# Side-chain replacements in a nanobody against a Pseudonocardia Asp23 family protein

The target was an Asp23 family protein from Pseudonocardia, or possibly one domain of it: MARVIFGDAAVARIAAAVAAEVPGVESLRPDLSQALLGLVGAEPVRGATAAVREGRAEVVLTVVTTLGHNPRDLCVAVQRAVAERLRRETGLVATVTVTVADILL

The starting binder was a 118-residue nanobody: QVQLQESGGGLVQPGGSLRLSCIASGRTLSDYTVGWFRQVPGKERTFVSGIKPSGGSTYYVNSVKGRFTISRDRAKNTVYLQMNSLKPEDTAVYYCAALYLPTLKLYWGQGTQVTVSS

Predicted complex (target, then binder):
Amino acid sequence: MARVIFGDAAVARIAAAVAAEVPGVESLRPDLSQALLGLVGAEPVRGATAAVREGRAEVVLTVVTTLGHNPRDLCVAVQRAVAERLRRETGLVATVTVTVADILL
Amino acid sequence: QVQLQESGGGLVQPGGSLRLSCIASGRTLSDYTVGWFRQVPGKERTFVSGIKPSGGSTYYVNSVKGRFTISRDRAKNTVYLQMNSLKPEDTAVYYCAALYLPTLKLYWGQGTQVTVSS
């Protein structure tokens, strides 16, 4: 029986799903670093990029929020939610960087 | 950190060719995935081509396959985009980007204008 190994795409999918659940996250926006990592014939994960190495994950997320949310507090909430979920579901220790690309009215 | 400078843009007729250069300082590009993006005013920046760290493969968006070639010159710490059979729809500002995989940090150049017009 092969062990379950979480690769970059799987971690990015988890991160995107969790980020989308955080109150104040309106949507995820395409991250240009994804274009460099998962190009040509690959299906990129919208708004999330991950690099997995030796029990650790680097995760970059790009989110859109709406007026009425504090962007700094939102970024912290997303970072915490994603890191906690990844630890729980994959055992990986994640460094999560969140960018707010837009604030909608 | 790495600093990127593009050059080689200009005005060219349809069917013509240009070679863009992205020269780096501060760090060697050999350890970076490097790519070219382009942006038309009022639209989002979009992917054109990429090349993985030394020894790695190259990638292209479908609309430029067979016409554009990305390459590295390690001795000059430079990445090129050879652009052949240029079309008016290739008109854009072209940006070089470098991604350091271990940290996912993405660095950008200032851009170079390419205009394809009769």

The site had two main parts. Target Leu32, Ser33, Ala35, Leu36, Leu37, Leu39 and Val40 formed a largely hydrophobic helical surface, which faced the nanobody's CDR loops and its framework residues Phe37, Arg45, Phe47 and Trp108. Nearby, binder Leu104 in CDR3 lay against target strand residues Thr49, Ala50, Ala51, Glu58 and Val60.

Numbering is sequential along each chain and follows no antibody scheme. All structures and outcomes here were computed, not measured, and real binding may differ.

## Design 1: Thr33Phe and Thr103Lys

With Thr33Phe and Thr103Lys, predicted affinity showed no real departure from the running best, the starting nanobody. In CDR1, Phe33 extended threonine's contact with target Leu36 to Leu37 and Val40. In CDR3, Lys103 turned a marginal contact with target Glu58 into a salt bridge. These attractive-looking contacts brought no net benefit, and neither replacement was kept.

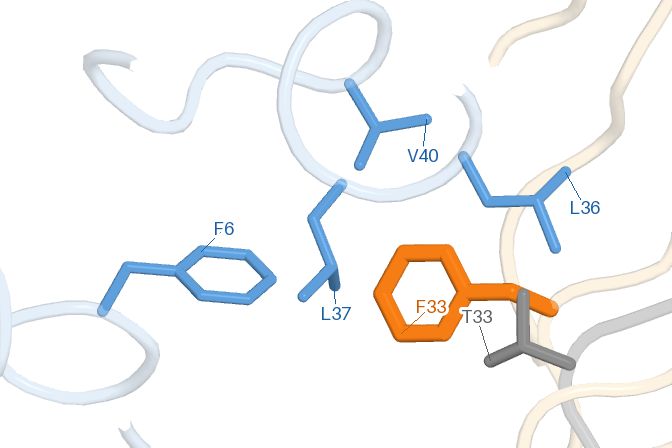
Thr33Phe beside target Leu36, Leu37 and Val40, with the old side chain gray, the new one orange and target residues blue. Dashes in these pictures mark polar contacts in a single prediction; the text follows the consensus of the predictions, so the two can differ.

## Design 2: Tyr59Ser

The change was Tyr59Ser, and the modelled hold on the target became tighter. Both side chains touched target Leu39 from CDR2, so the contacts did not explain the gain; perhaps the smaller one fitted more easily against the helix. This became the running best.

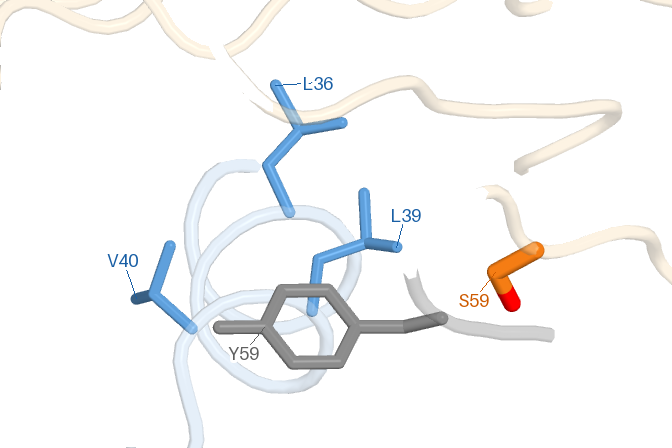
Tyr59Ser near target Leu36, Leu39 and Val40.

## Design 3: Leu99Val

The predicted effect of Leu99Val on affinity was detrimental. Leu99 in CDR3 had rested against target Ser33, Leu36 and Leu37, whereas the valine variant could not be placed reliably. Shorter and branched closer to the backbone, valine probably could not reach as far across the helix. Leucine stayed.

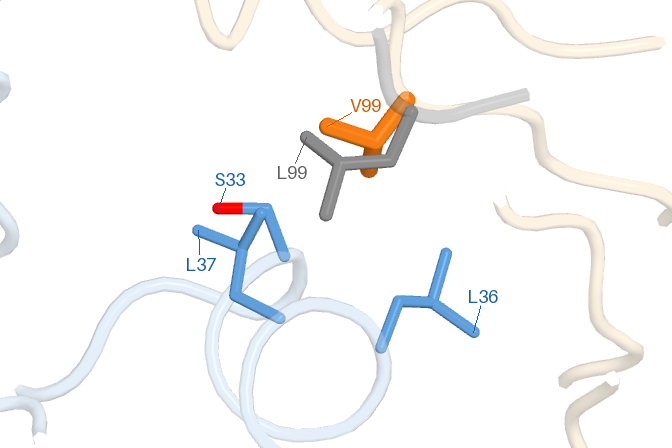
Leu99Val near target Ser33, Leu36 and Leu37.

## Design 4: Lys52Asn

What Lys52Asn produced in the model was essentially unaltered binding. This CDR2 position kept target Leu39 but lost Val40, suggesting that lysine's extra reach and charge contributed little. The running best did not change.

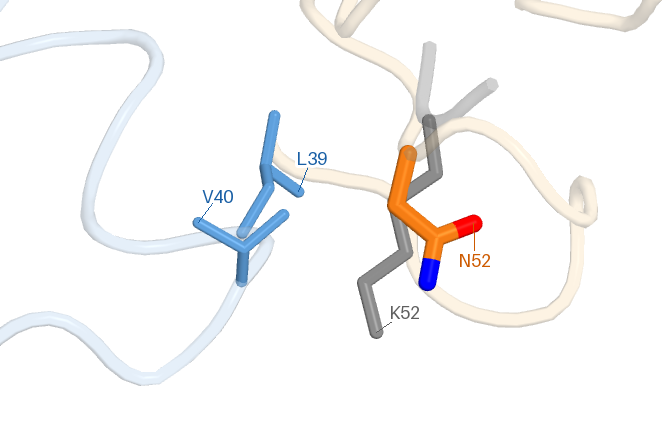
Lys52Asn beside target Leu39 and Val40.

## Design 5: Leu104Ser

Leu104Ser brought a steep decline in predicted affinity. Leucine had covered target Thr49, Ala50, Ala51, Glu58 and Val60, and with serine no dependable binding arrangement emerged. A small polar side chain presumably left this strand surface uncovered, removing a hydrophobic anchor.

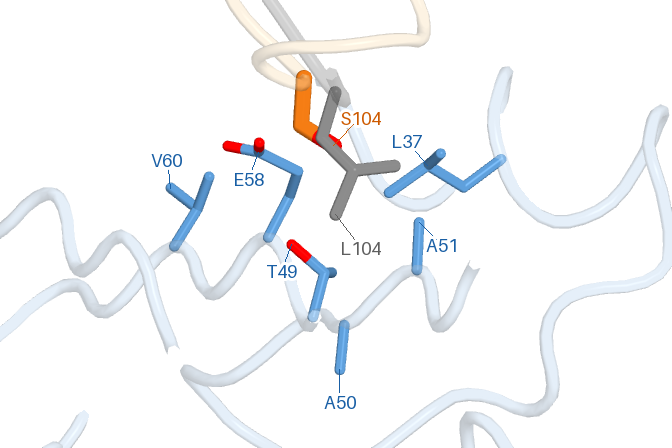
Leu104Ser with target Thr49, Ala50, Ala51, Glu58 and Val60.

## Design 6: Lys52Asn and Leu99Tyr

Lys52Asn and Leu99Tyr together tightened the computed hold. Asn52 again kept only target Leu39, Tyr99 met the same Ser33, Leu36 and Leu37 as leucine had, and binder Leu104 additionally reached target Val59. Since Lys52Asn alone had been neutral, tyrosine was the likelier cause, perhaps because its broad ring covered the helix better. Both replacements entered the running best.

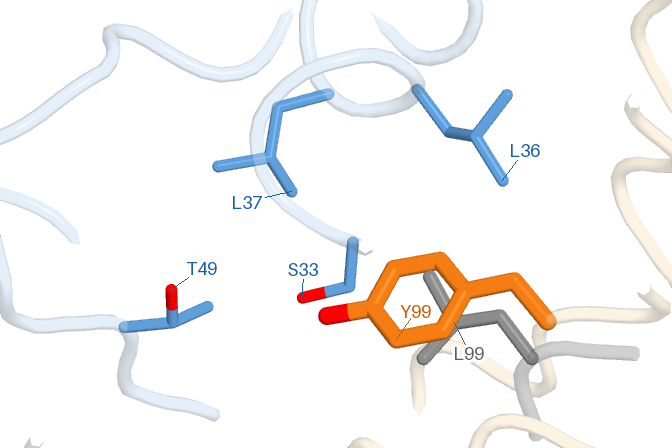
Leu99Tyr with target Ser33, Leu36, Leu37 and Thr49.

## Design 7: Leu101Phe

The expected effect of Leu101Phe on affinity was beneficial. In the running best, this CDR3 leucine had touched only target Val40. Phenylalanine also reached Asp8, Leu37, Ala42 and Ala51, spanning the helical and strand surfaces. That wider packing apparently outweighed the loss of a salt bridge between binder Glu44 and target Arg29. Phe101 was carried forward.

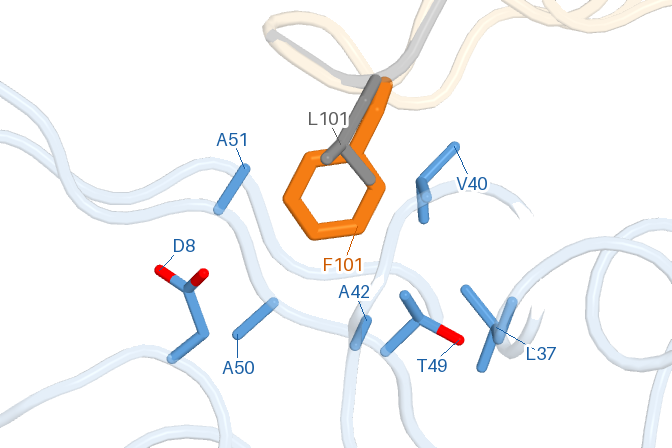
Leu101Phe among target Asp8, Leu37, Val40, Ala42 and Ala51.

## Design 8: Tyr32Phe

Tyr32Phe left predicted binding about the same. Neither ring made a consistent target contact from this CDR1 position, so removing the hydroxyl probably mattered little. Tyrosine stayed.

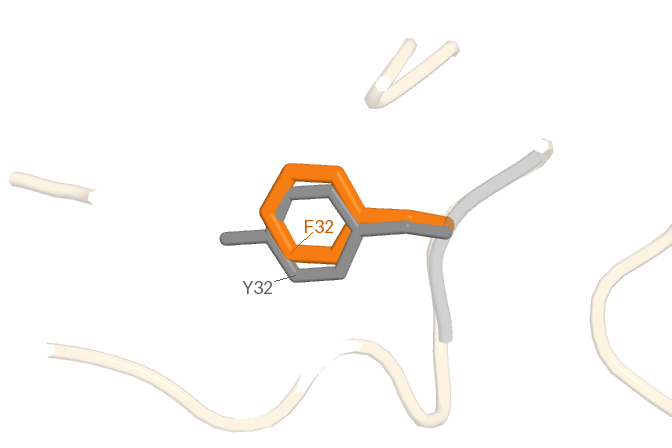
Tyr32Phe, with no target residue close enough to be drawn.

## Design 9: Gly50Asn

With Gly50Asn, predicted affinity fell far below the running best. Gly50 in CDR2 had just grazed target Leu36 and Leu39, and the variant had no trustworthy placement. Glycine probably left room for those leucines, which a polar amide would crowd.

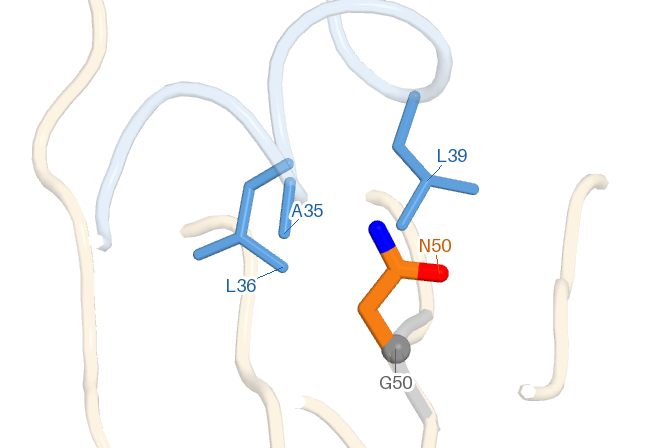
Gly50Asn laid onto the earlier design's pose, near target Ala35, Leu36 and Leu39.

## Design 10: Pro102Gly

The change was Pro102Gly, and the modelled hold became looser. Proline had lightly brushed target Ala51, Arg53 and Glu58; glycine lost Arg53. So faint a contact hardly explained the result. More plausibly, proline's rigid ring helped shape CDR3 between Phe101 and Leu104, and it was retained.

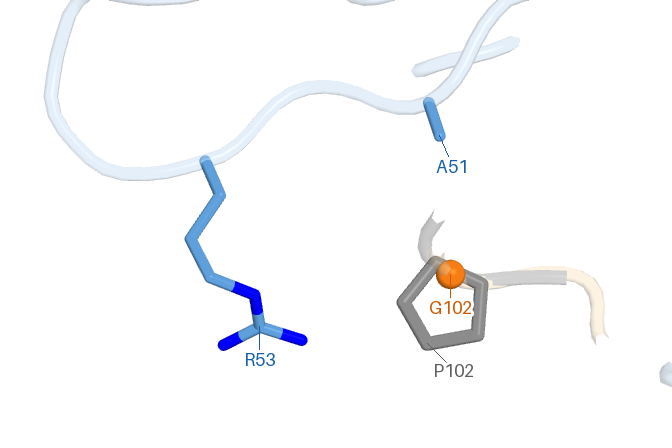
Pro102Gly near target Ala51 and Arg53.

## Design 11: Gly35Trp

The predicted effect of Gly35Trp was strongly detrimental. Gly35 in CDR1 had been at the edge of contact with target Leu36, and tryptophan left the model unsure how the proteins met. Although hydrophobic, the large indole probably took up space the helix needed.

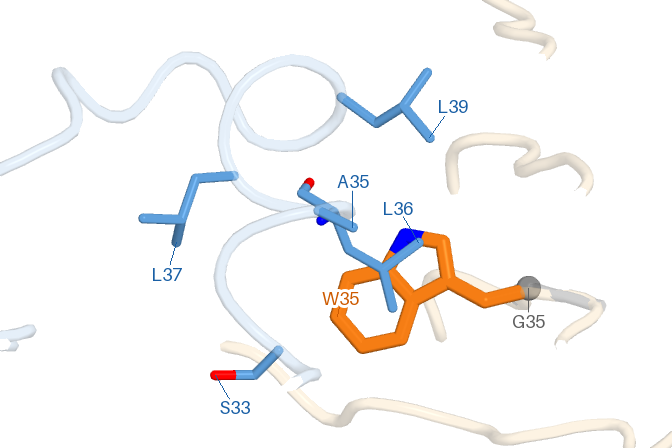
Gly35Trp laid onto the earlier design's pose, near target Ala35, Leu36 and Leu39.

## Design 12: Ile51Tyr and Phe101Gly

What Ile51Tyr and Phe101Gly produced was much weaker predicted binding. CDR2 position 51 only skimmed target Leu39 either way. Gly101 gave up target Asp8, Leu37, Val40 and Ala42, leaving a faint contact with Ala51, while binder Asn52 gained a hydrogen bond to the Leu39 backbone. Losing the ring was a plausible cause, but the replacements were not tested separately. Neither was kept.

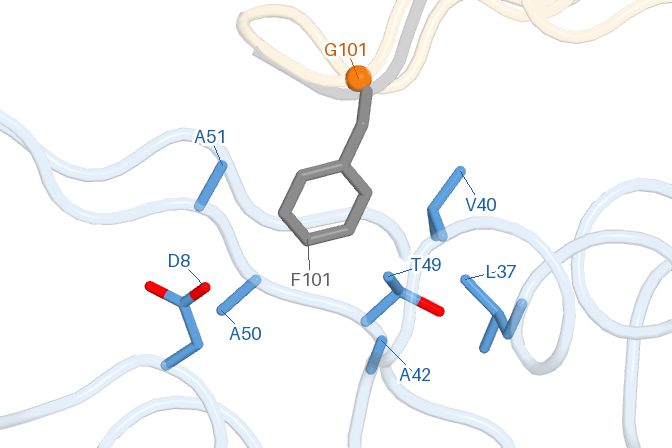
Phe101Gly with target Asp8, Leu37, Val40, Ala42 and Ala51.

## Design 13: Phe101Trp

Phe101Trp gave no clear departure in predicted affinity. Tryptophan kept target Asp8, Val40, Ala42 and Ala51, and traded Leu37 for Thr49 and Ala50. The site seemed to accept either aromatic ring without rewarding extra size, so phenylalanine stayed.

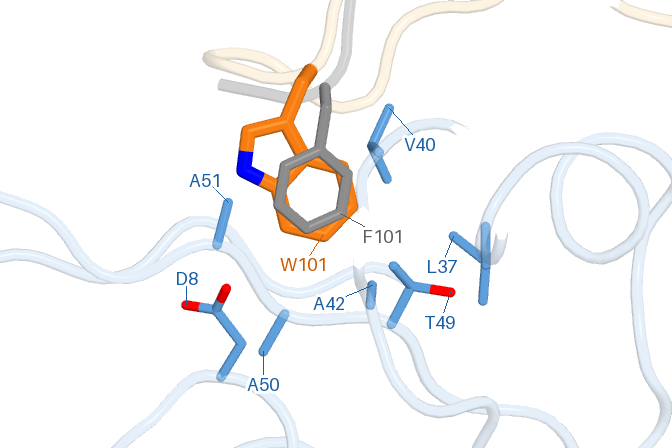
Phe101Trp among target Asp8, Leu37, Val40, Ala42, Thr49, Ala50 and Ala51.

## Design 14: Leu104Phe

Leu104Phe made the computed hold far looser. The ring kept most of leucine's partners but lost target Val59, and binder Phe101 lost target Asp8. Those modest changes did not fully explain the drop. Given the serine result, this position probably needed leucine's shape as well as its hydrophobicity.

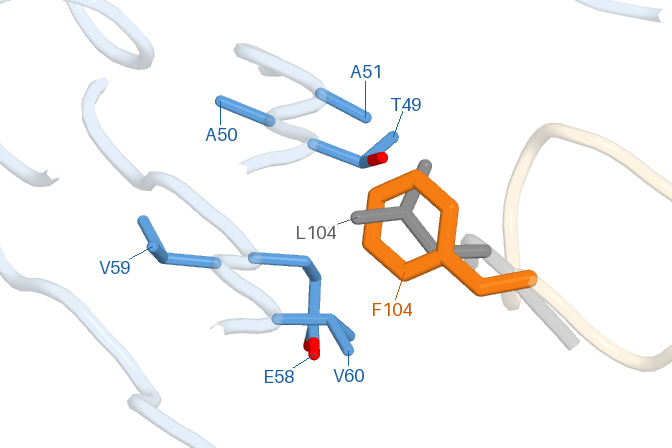
Leu104Phe against target Thr49, Ala50, Ala51, Glu58, Val59 and Val60.

## Design 15: Pro102Asn and Leu104Ile

The expected effect of Pro102Asn with Leu104Ile was severely detrimental. Asn102 contacted and hydrogen-bonded to target Arg53, and Ile104 kept all of leucine's partners, although binder Phe101 lost target Ala51. The contacts gave little warning. Lost proline rigidity, isoleucine's different branching or both may have been responsible, and the pair was dropped.

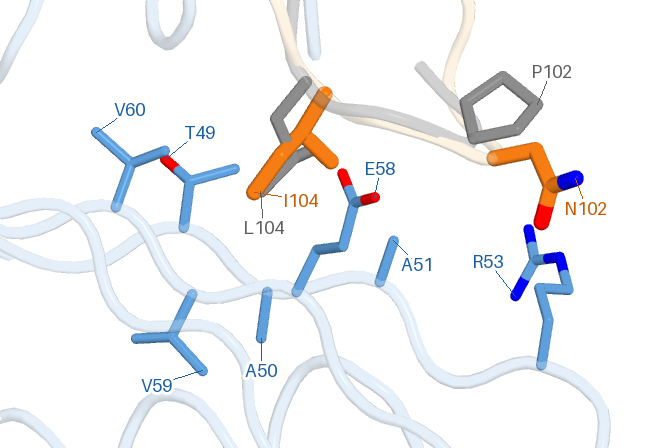
Pro102Asn and Leu104Ile near target Ala51, Arg53, Glu58 and Val60.

## Design 16: Leu106Asp

Leu106Asp produced weaker binding in the model. Leu106 in CDR3 had lain against target Leu32 and Ser33, while aspartate found no stable partner. Binder Tyr99 lost target Leu37, and Phe101 exchanged Asp8 and Ala42 for Leu36. The Glu44 salt bridge to target Arg29 returned but did not compensate. Removing the hydrophobic contact apparently unsettled the neighboring loop residues too.

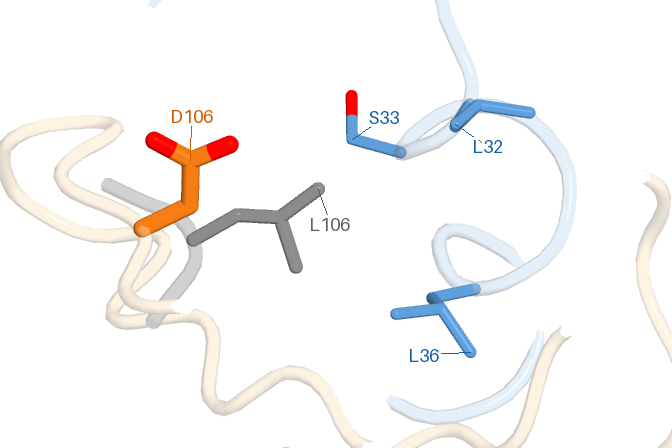
Leu106Asp near target Leu32, Ser33 and Leu36.

## Design 17: Tyr99Phe

With Tyr99Phe, predicted affinity stayed level with the running best. Both rings met target Ser33, Leu36 and Leu37, suggesting that the ring mattered more than the hydroxyl. Tyrosine was retained.

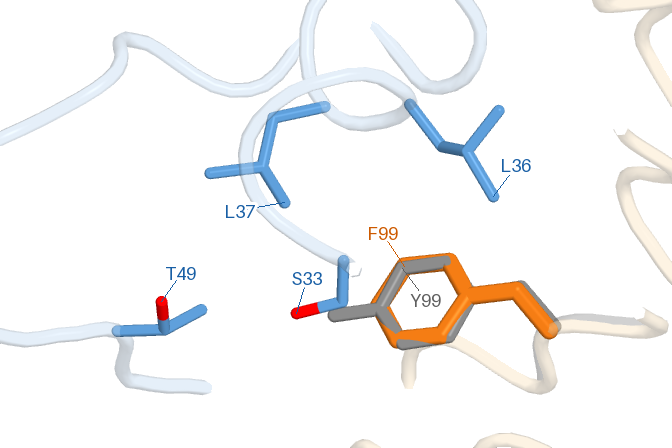
Tyr99Phe with target Ser33, Leu36, Leu37 and Thr49.

## Design 18: Gly55Asp and Leu106Ser

The changes were Gly55Asp and Leu106Ser, and the modelled hold loosened. CDR2 position 55 had no lasting target contact before or after. Ser106 lost target Leu32 and Ser33, binder Tyr99 and Phe101 shifted as they had with Asp106, and Asn52 gained a hydrogen bond to the target Leu39 backbone. The resemblance pointed to losing leucine, though Gly55Asp could not be excluded. Neither was kept.

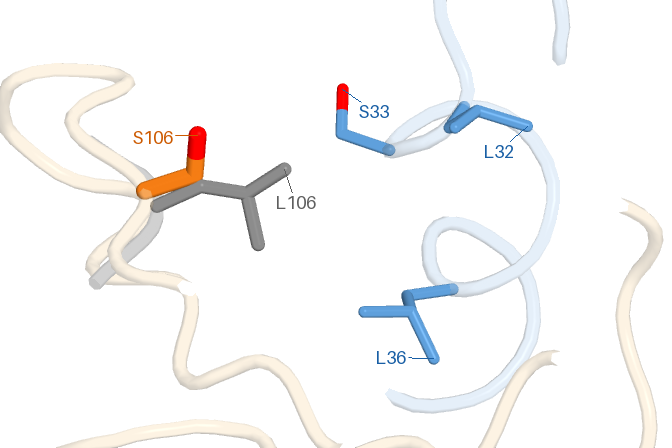
Leu106Ser near target Leu32, Ser33 and Leu36.

## The overall best and what the predictions favored

Design 7, carrying Lys52Asn, Tyr59Ser, Leu99Tyr and Leu101Phe, was the overall best. It was predicted to bind far better than the start, with moderate confidence in the interface.

Its sequence was: QVQLQESGGGLVQPGGSLRLSCIASGRTLSDYTVGWFRQVPGKERTFVSGINPSGGSTSYVNSVKGRFTISRDRAKNTVYLQMNSLKPEDTAVYYCAAYYFPTLKLYWGQGTQVTVSS

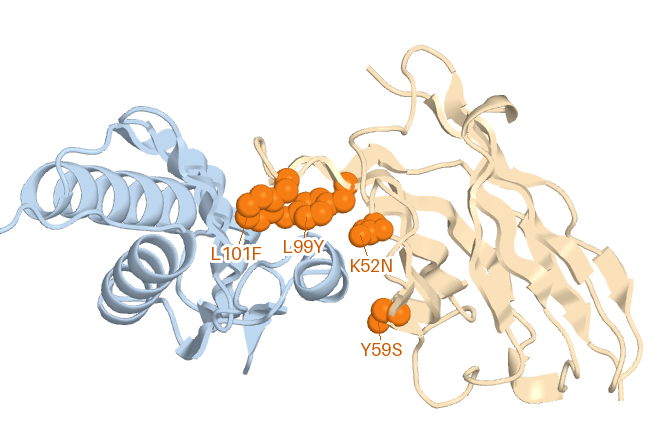
The final complex, with the target pale blue, the binder pale orange and side chains that differ from the start as orange spheres.

The predictions favored well-fitted hydrophobic packing from CDR3. That meant tyrosine or phenylalanine at binder position 99 over target Leu36 and Leu37, phenylalanine or tryptophan at 101 between helix and strand, leucine at 104 on the strands, and leucine at 106 against Leu32 and Ser33. Proline was preferred at 102, and serine over tyrosine at 59. Framework Phe37, Arg45, Phe47 and Trp108 also contacted the helix but were never varied.

The predictions argued against adding bulk at binder Gly35 or Gly50, shortening position 99, reshaping Leu104, or making 104 or 106 polar. No design that gained a salt bridge or hydrogen bond improved on the running best, so the modelled target mainly wanted a close nonpolar fit with room left for its helix.